The target was a bacterial ester cyclase.

Target sequence: MSNAQIVLDSIESIWNKGELDRIPEFYTEEFISYQGDHGLFDWPPGRDGLKQVVTTMRTAFPDYLEEPAIVFSEDDLVIVRQAISGTNTGDASFPATGKQMKVVDMMICRLKDGKLHEQWGLTDNYAMLIQLGMLEPLV

Starting binder: MNKKIAEILLYLIFYNAFGLGDDDEDEEIYSSGTFAEFFKKKGKNPKVKKLIEKKYNELLKKVDDIEDINELIEEVNKAVKKVIEEVK

Computed backbone of the complex, before any changes:
């Protein structure tokens, strides 16, 4: 199985379907996400941190969906540019707004031994917060 | 970092920050970026487009000197901030 297909399968299983018991199949025990923004969430380390973030997003957006559009793989890296979308009908770390969001997400994944080991997330959190009515546009 | 990968990442990260991409970037549902709302208005100005291209090309010339992905993201963020400052 290619590194790109492993990453795409992880998005479908963990993020789109919420199959959290399958996290050890896709992610190393030492997994870490280097997201410089914490917009809505902190990213705690390891598989437990991933589980917390996925749970929060799928609670806030029960119809949460990631739709990969551009996938590039070279060596141990997989780069995905995708749309992420959902309707904020659930209460999570913030009260439900009832509003829809759809934003661009870019993720850079480094694999180790056929599992996701490191990740850099570049989610458009400002667009998300604006669409949810939690943030006023800068201009 | 492999030069081919660095150039691809630079392009994707840099234009993602402005809510720009390939020629289909005008689609409302998919058009977003860290400063996408700011640049939807400003980015249609020919002078702003030229400034964005100038900053991209400056980073592209330096991409071989960028050691890792964290450094690349940091350099893009610096360039984005400079564009915002210059278009005020």
């Amino acid at each position: 199985m290619s590194n790109a297909q492993i990453v795409l399968d992880s998005i479908e299983s963990i993020w789109n379907k919420g199959e959290l018991d399958r996290i050890p199949e896709f992610y190393t025990e030492e997994f870490i996400s280097y997201q410089g923004d914490h917009g809505l969430f902190d990213w705690p380390p390891g598989r437990d941190g991933l589980k917390q973030v996925v749970t929060t997003m799928r609670t806030a957006f029960p119809d949460y969906l990631e739709e990969p559009a551009i996938v590039f793989s070279e060596d141990d890296l997989v780069i995905v540019r995708q749309a992420i979308s959902g309707t904020n009908t659930g209460d999570a770390s913030f009260p439900a707004t009832g509003k829809q969001m759809k934003v661009v997400d870019m993720m850079i994944c480094r694999l180790k031994d056929g599992k996701l080991h490191e990740q850099w997330g570049l989610t458009d959190n400002y667009a998300m917060l604006i669409q949810l009515g939690m943030l006023e546009p800068l201009v | 970092m492999n030069k081919k990968i660095a150039e691809i990442l630079l392009y994707l990260i840099f234009y993602n920050a402005f809510g720009l991409g390939d020629d289909d970037e005008d689609e409302e549902i998919y058009s977003s970026g860290t400063f996408a709302e700011f640049f939807k208005k400003k980015g249609k100005n020919p002078k702003v487009k030229k400034l964005i291209e100038k900053k991209y090309n400056e980073l592209l010339k330096k991409v071989d000197d960028i050691e890792d992905i964290n450094e690349l993201i940091e350099e893009v963020n610096k360039a984005v901030k400079k564009v915002i400052e210059e278009v005020k």

All structures and binding outcomes here were computed, not measured.

The first mutant changed the starting binder from F to P at position 35 and N to S at position 70. F35 had no stable contact, while N70 hydrogen-bonded to target W120. The mutant was predicted to engage the target far more tightly and became the template, the best design so far. S70 kept the bond, P35 met target L138, and binder G33 gained a backbone hydrogen bond to L138. Proline may have steadied the neighboring loop, although neither edit was isolated.

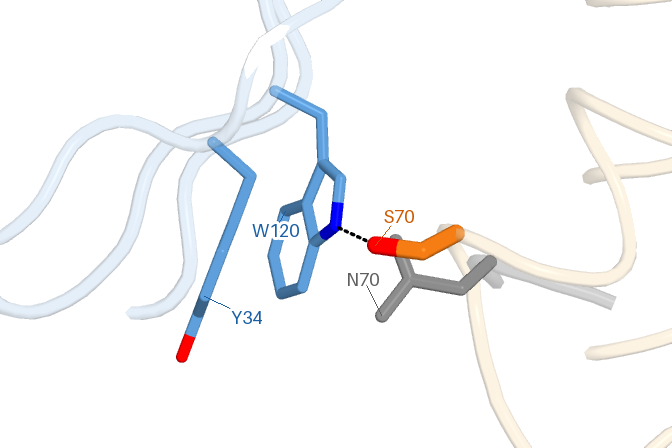
N to S at binder position 70 near target Y34 and W120, with the old side chain gray, the new one orange and target residues blue. Here and below, any dashes link polar atoms that lie close in one sampled model; the text counts only contacts that most of the models share.

The next edits were L to H at position 9 and G to K at position 33. L9 lay against target I79 and I108, and G33 bonded to the backbone of target L138 and V139. The predicted affinity loss was large, and no reliable binding arrangement emerged. Histidine may have been too polar for the isoleucine patch, or lysine may have disturbed the backbone pairing.

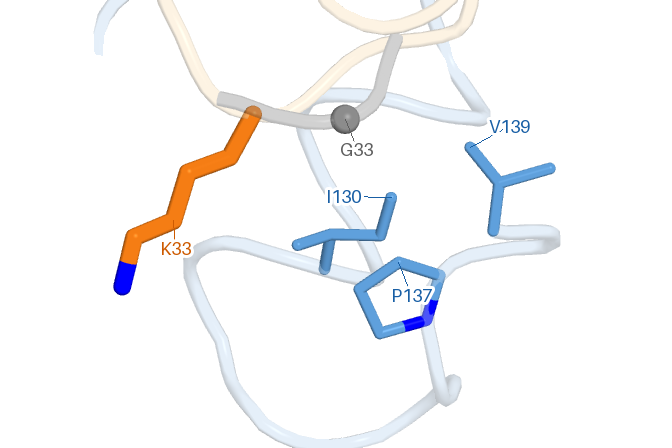
G to K at binder position 33, with target I130, P137 and V139.

G to L at position 21 was paired with T to S at position 34. G21 grazed target R81, and T34 touched target A127. The predicted effect on binding was favorable, and this mutant became the template. S34 retained A127, while L21 rested against R81. Added nonpolar contact with the arginine's long side chain was a plausible, though unisolated, cause.

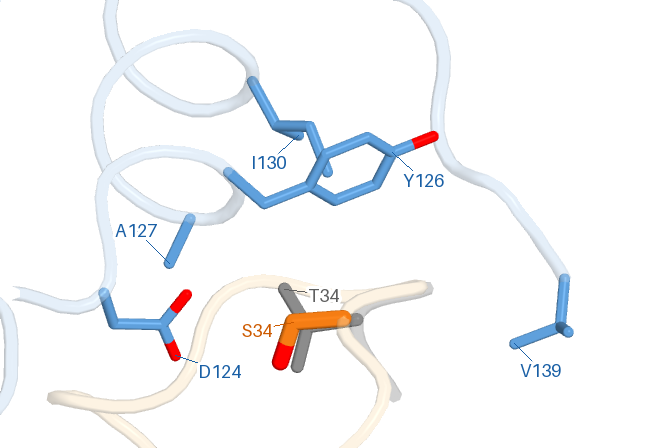
T to S at binder position 34, with target D124, Y126, A127, I130 and V139.

N to L at position 16 replaced a residue that hydrogen-bonded to target R81 and touched target M106. Predicted affinity stood far below the template's. L16 kept M106 but could not form the bond, and binder L21 also lost R81. The site apparently needed a precisely fitting polar group.

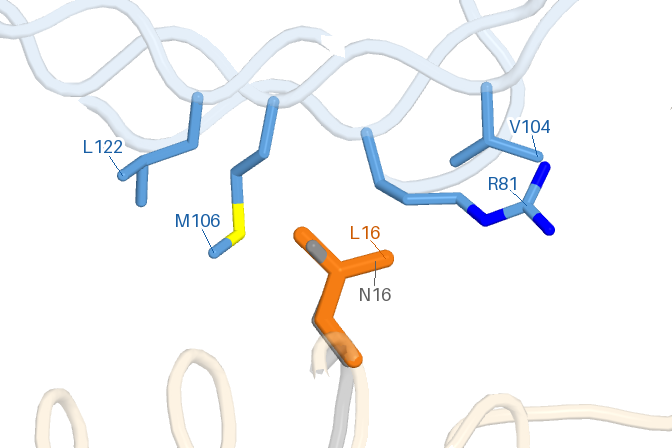
N to L at binder position 16, with target R81, V104, M106 and L122.

Another mutant combined D to T at position 23 with S to L at position 34. D23 had no lasting contact, and S34 touched target A127. This binder was predicted to engage less tightly than the template. T23 reached target I70 and L34 moved to target L138, but binder G33 and P35 lost L138, and L21 lost R81. The bulkier leucine may have displaced the loop.

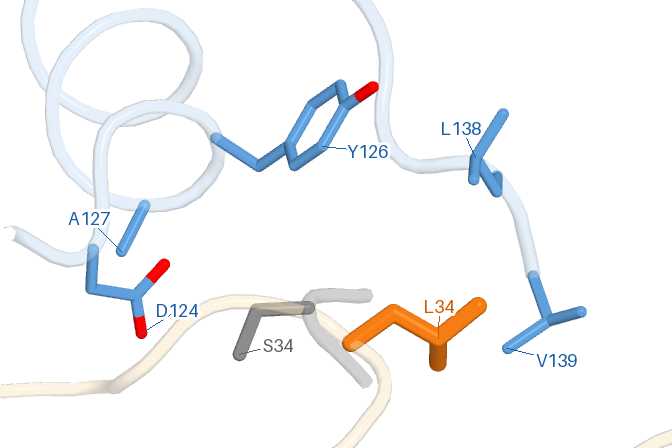
S to L at binder position 34, with target D124, Y126, A127, L138 and V139.

D to E at position 23 accompanied E to L at position 28. D23 was uninvolved in the interface, and E28 only brushed target K102. Predicted affinity was about level with the template's, which was retained. E23 remained unengaged, while L28 met target A83 and V104, suggesting that extra nonpolar contact there counted for little.

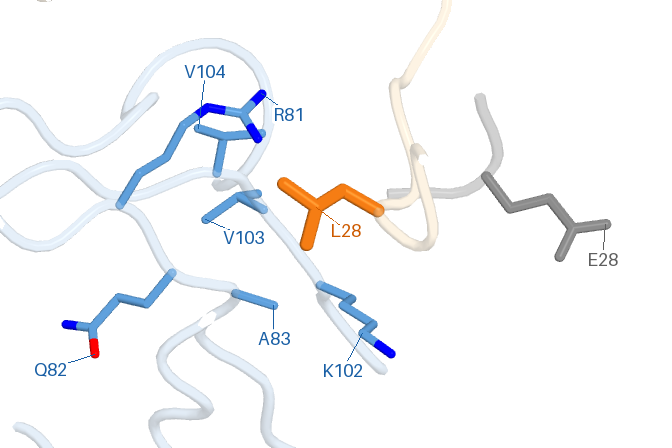
E to L at binder position 28, with target R81, A83, K102 and V104 and the old binder superimposed on the new pose.

I to L at position 13 came with L to E at position 21. I13 touched target I108 and L122, and L21 touched target R81. The modelled effect on binding was detrimental. L13 shifted to target M106, E21 formed a salt bridge with R81, and binder G33 lost its bond to L138. The charge pair apparently did not compensate for the altered packing.

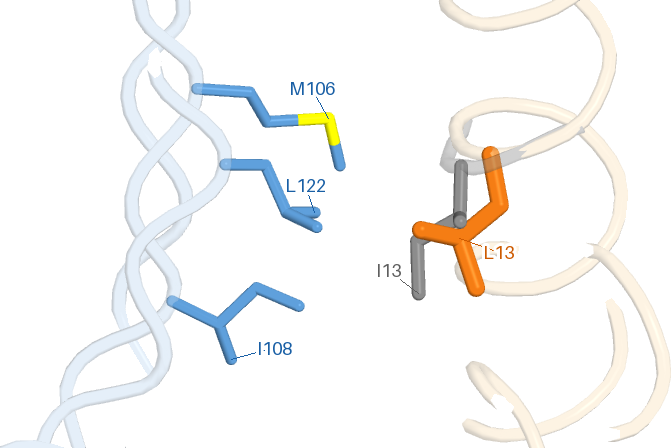
I to L at binder position 13, with target M106, I108 and L122.

I to L at position 73 altered a helix residue seated against target G36, W120 and L122. Computed affinity fell below the template's. L73 retained W120 and L122 but lost G36. Because these side chains are isomers, the position of the branch probably mattered more than hydrophobicity.

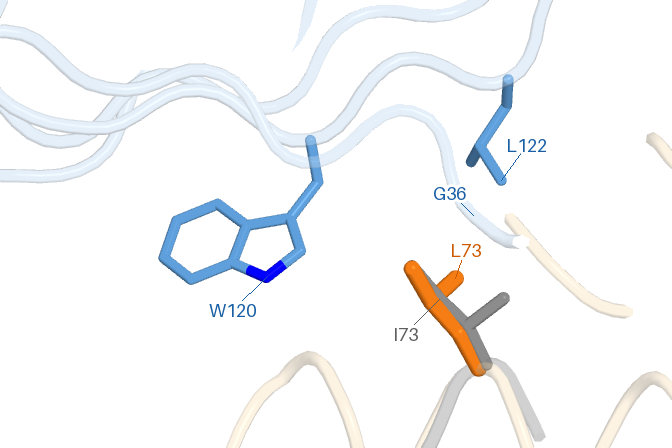
I to L at binder position 73, with target G36, W120 and L122.

E to G at position 37 removed a helix side chain with no persistent target contact. The mutant was predicted to engage more tightly and became the template. G37 made no contact either, but binder L21 met target I70, binder I84 met target V139, and G33 gained a backbone bond to V139. The benefit seemed indirect, perhaps from a small backbone adjustment.

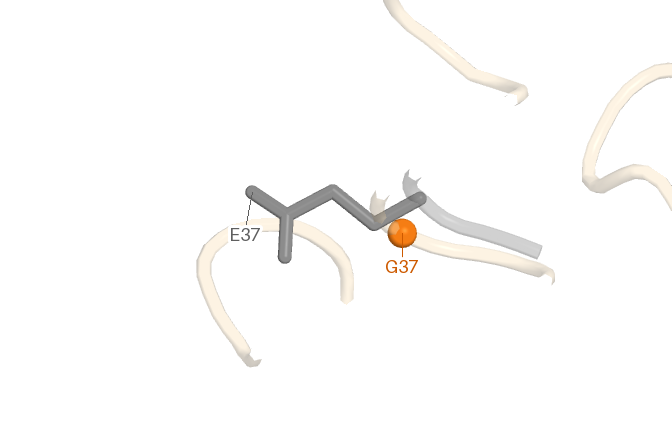
E to G at binder position 37, with no target residue close enough to draw.

I to A at position 5 was combined with N to S at position 16. I5 lay against target E74 and D75, while N16 bonded to R81 and touched M106. A large affinity loss was predicted. A5 kept only E74, and S16 kept only the R81 bond. Despite new contacts along the first helix, binder D22, S34 and N77 lost polar links to target R81, D124 and G36, respectively. The smaller side chains may have let the binder shift.

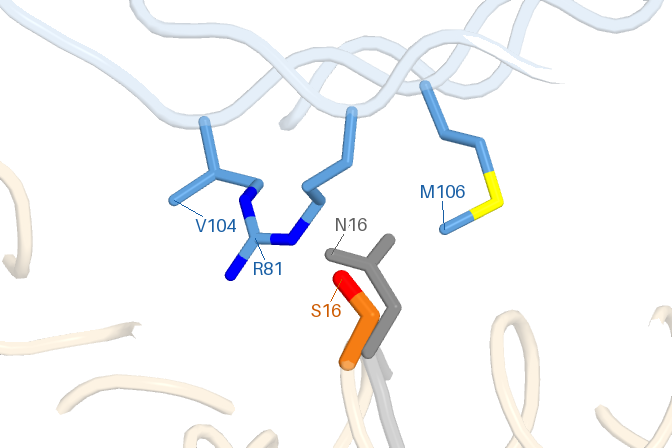
N to S at binder position 16, with target R81, V104 and M106.

The following mutant carried S to E at position 70 and N to F at position 77. S70 hydrogen-bonded to target W120, while N77 bonded to the backbone of target G36 and touched H38. The predicted effect was unfavorable. E70 scarcely reached W120, and F77 lay against target H38 and L122. Aromatic packing apparently failed to replace the lost hydrogen bonds.

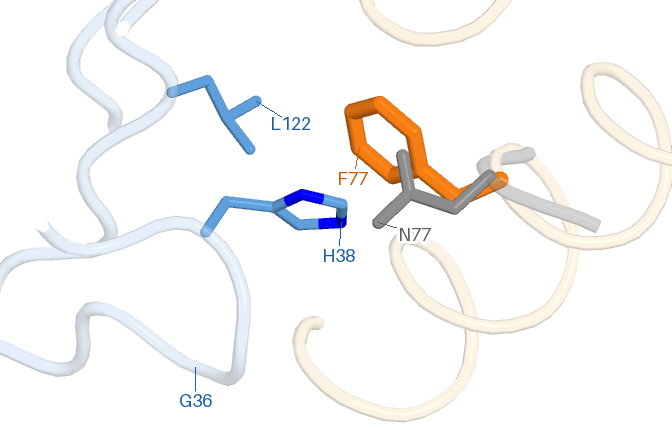
N to F at binder position 77, with target G36, H38 and L122.

L to K at position 9 was tested with I to A at position 29. L9 contacted target I79 and I108, whereas I29 had no stable partner. Predicted affinity stood far below the template's, and the complex could not be modelled reliably. As with histidine, a polar residue facing the isoleucines was a likely cause, though both mutants carried another edit.

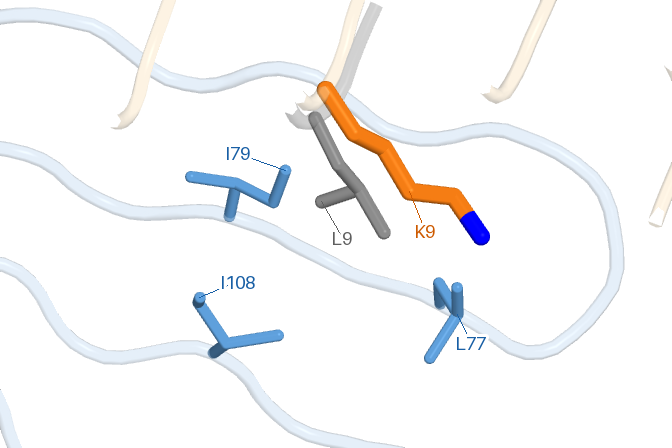
L to K at binder position 9, with target L77, I79 and I108.

L to I at position 21 was joined by I to Q at position 29. L21 touched target I70, and I29 lay outside the interface. This binder was predicted to engage less tightly than the template. I21 met R81 instead, Q29 stayed unengaged, and binder K4 lost its salt bridge to target E74. Leucine's shape may have suited I70 better, but the edits were not separated.

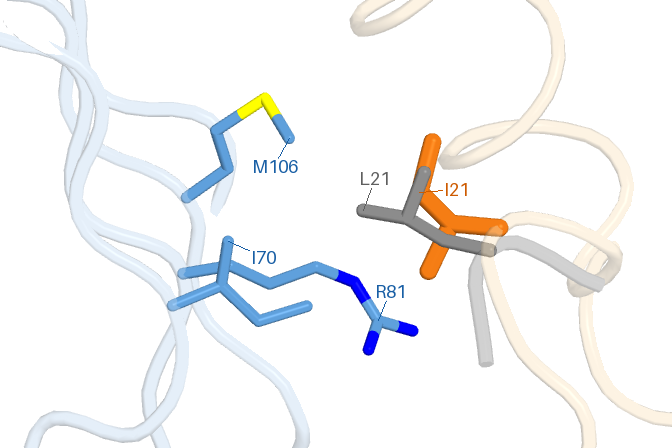
L to I at binder position 21, with target I70, R81 and M106.

N to S at position 16 recurred, now with N to M at position 77. N16 engaged target R81 and M106, and N77 engaged target G36 and H38. The computed affinity loss was large. S16 preserved both partners, but M77 only skimmed target L122, and binder I84 lost V139. Losing the N77 contacts may have contributed. Still, every mutant lacking N16 was predicted to bind far more weakly, suggesting that an R81 bond alone was insufficient.

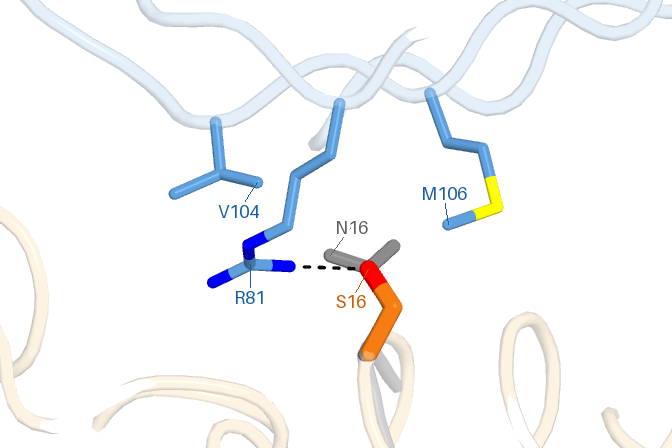
N to S at binder position 16, with target R81, V104 and M106.

I to P at position 69 replaced a helix residue touching target L77, I108 and W120. The predicted effect on binding was detrimental. P69 kept I108 and W120 but lost L77. Proline's shorter reach probably covered the hydrophobic patch less well, and it may also have strained the helix.

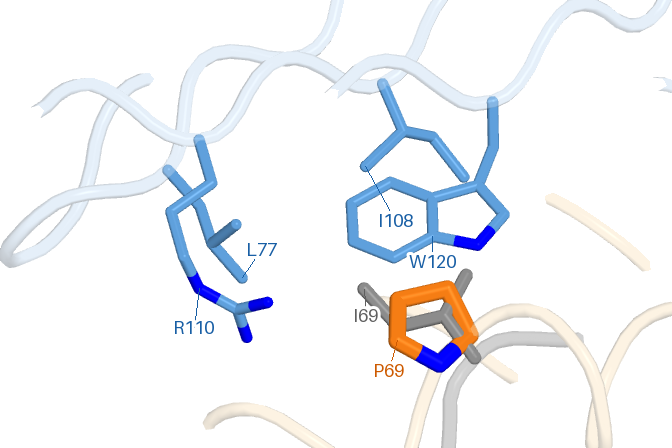
I to P at binder position 69, with target L77, I108, R110 and W120.

E to R at position 28 was paired with K to Q at position 88. E28 had no consistent contact, and K88 grazed target L138. Predicted affinity stood roughly level with that of the template, which was kept. R28 remained free, Q88 brushed target V139, and binder N77 lost its G36 bond. Both edited positions seemed peripheral, and that bond alone appeared dispensable.

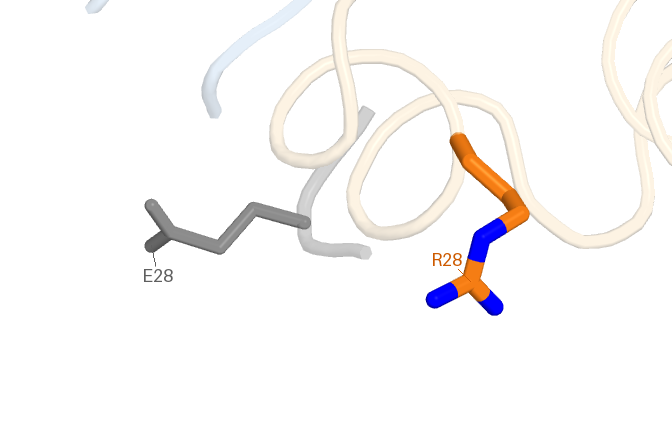
E to R at binder position 28, with the old binder superimposed on the new pose and no target residue close enough to draw.

L to W at position 12 came with I to V at position 84. L12 touched target F72 and I79, and I84 touched target V139. The mutant was predicted to engage less tightly than the template. W12 added target I70 and M106, but V84 lost V139. Binder I5, L21 and I69 also lost target D75, I70 and L77, respectively. Tryptophan may have crowded its neighbors, or valine may have been too short.

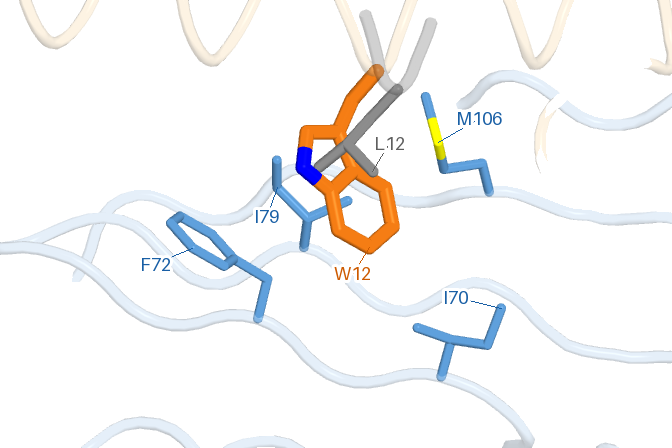
L to W at binder position 12, with target I70, F72, I79 and M106.

The best design was the template carrying G to L at position 21, T to S at 34, F to P at 35, E to G at 37 and N to S at 70. Its interface was modelled with confidence, and its predicted binding far exceeded the starting binder's.

Final binder: MNKKIAEILLYLIFYNAFGLLDDDEDEEIYSSGSPAGFFKKKGKNPKVKKLIEKKYNELLKKVDDIEDISELIEEVNKAVKKVIEEVK

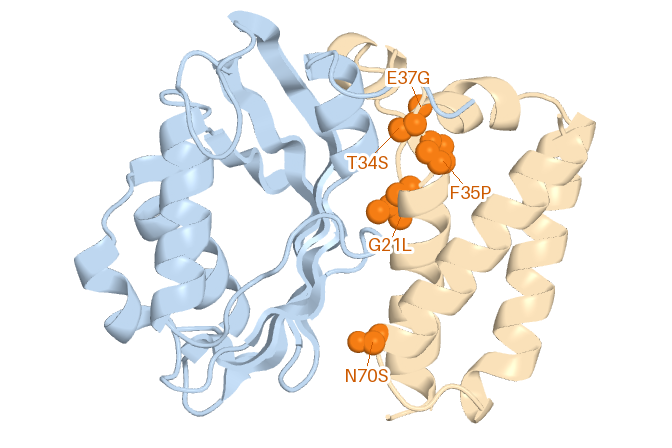
The final complex, with the target pale blue, the binder pale orange and side chains differing from the start as orange spheres.

Overall, the predictions favored closely fitting aliphatic side chains on the target's hydrophobic strands: binder L9, L12 and I13 against target F72, I79, I108 and L122, and binder I69 and I73 around target W120. They favored asparagine at binder position 16 for target R81, leucine at 21 near target I70, and small polar residues at 70 and 77 for target W120 and G36. Compact binder residues G33 and S34 suited the backbone of target L138 and V139 and the nearby D124, with glycine preferred to glutamate at binder position 37. The predictions disfavored replacing N16 or reshaping I69 and I73 and, less certainly because edits were paired, polar residues at position 9 or added bulk at 12, 33 and 34.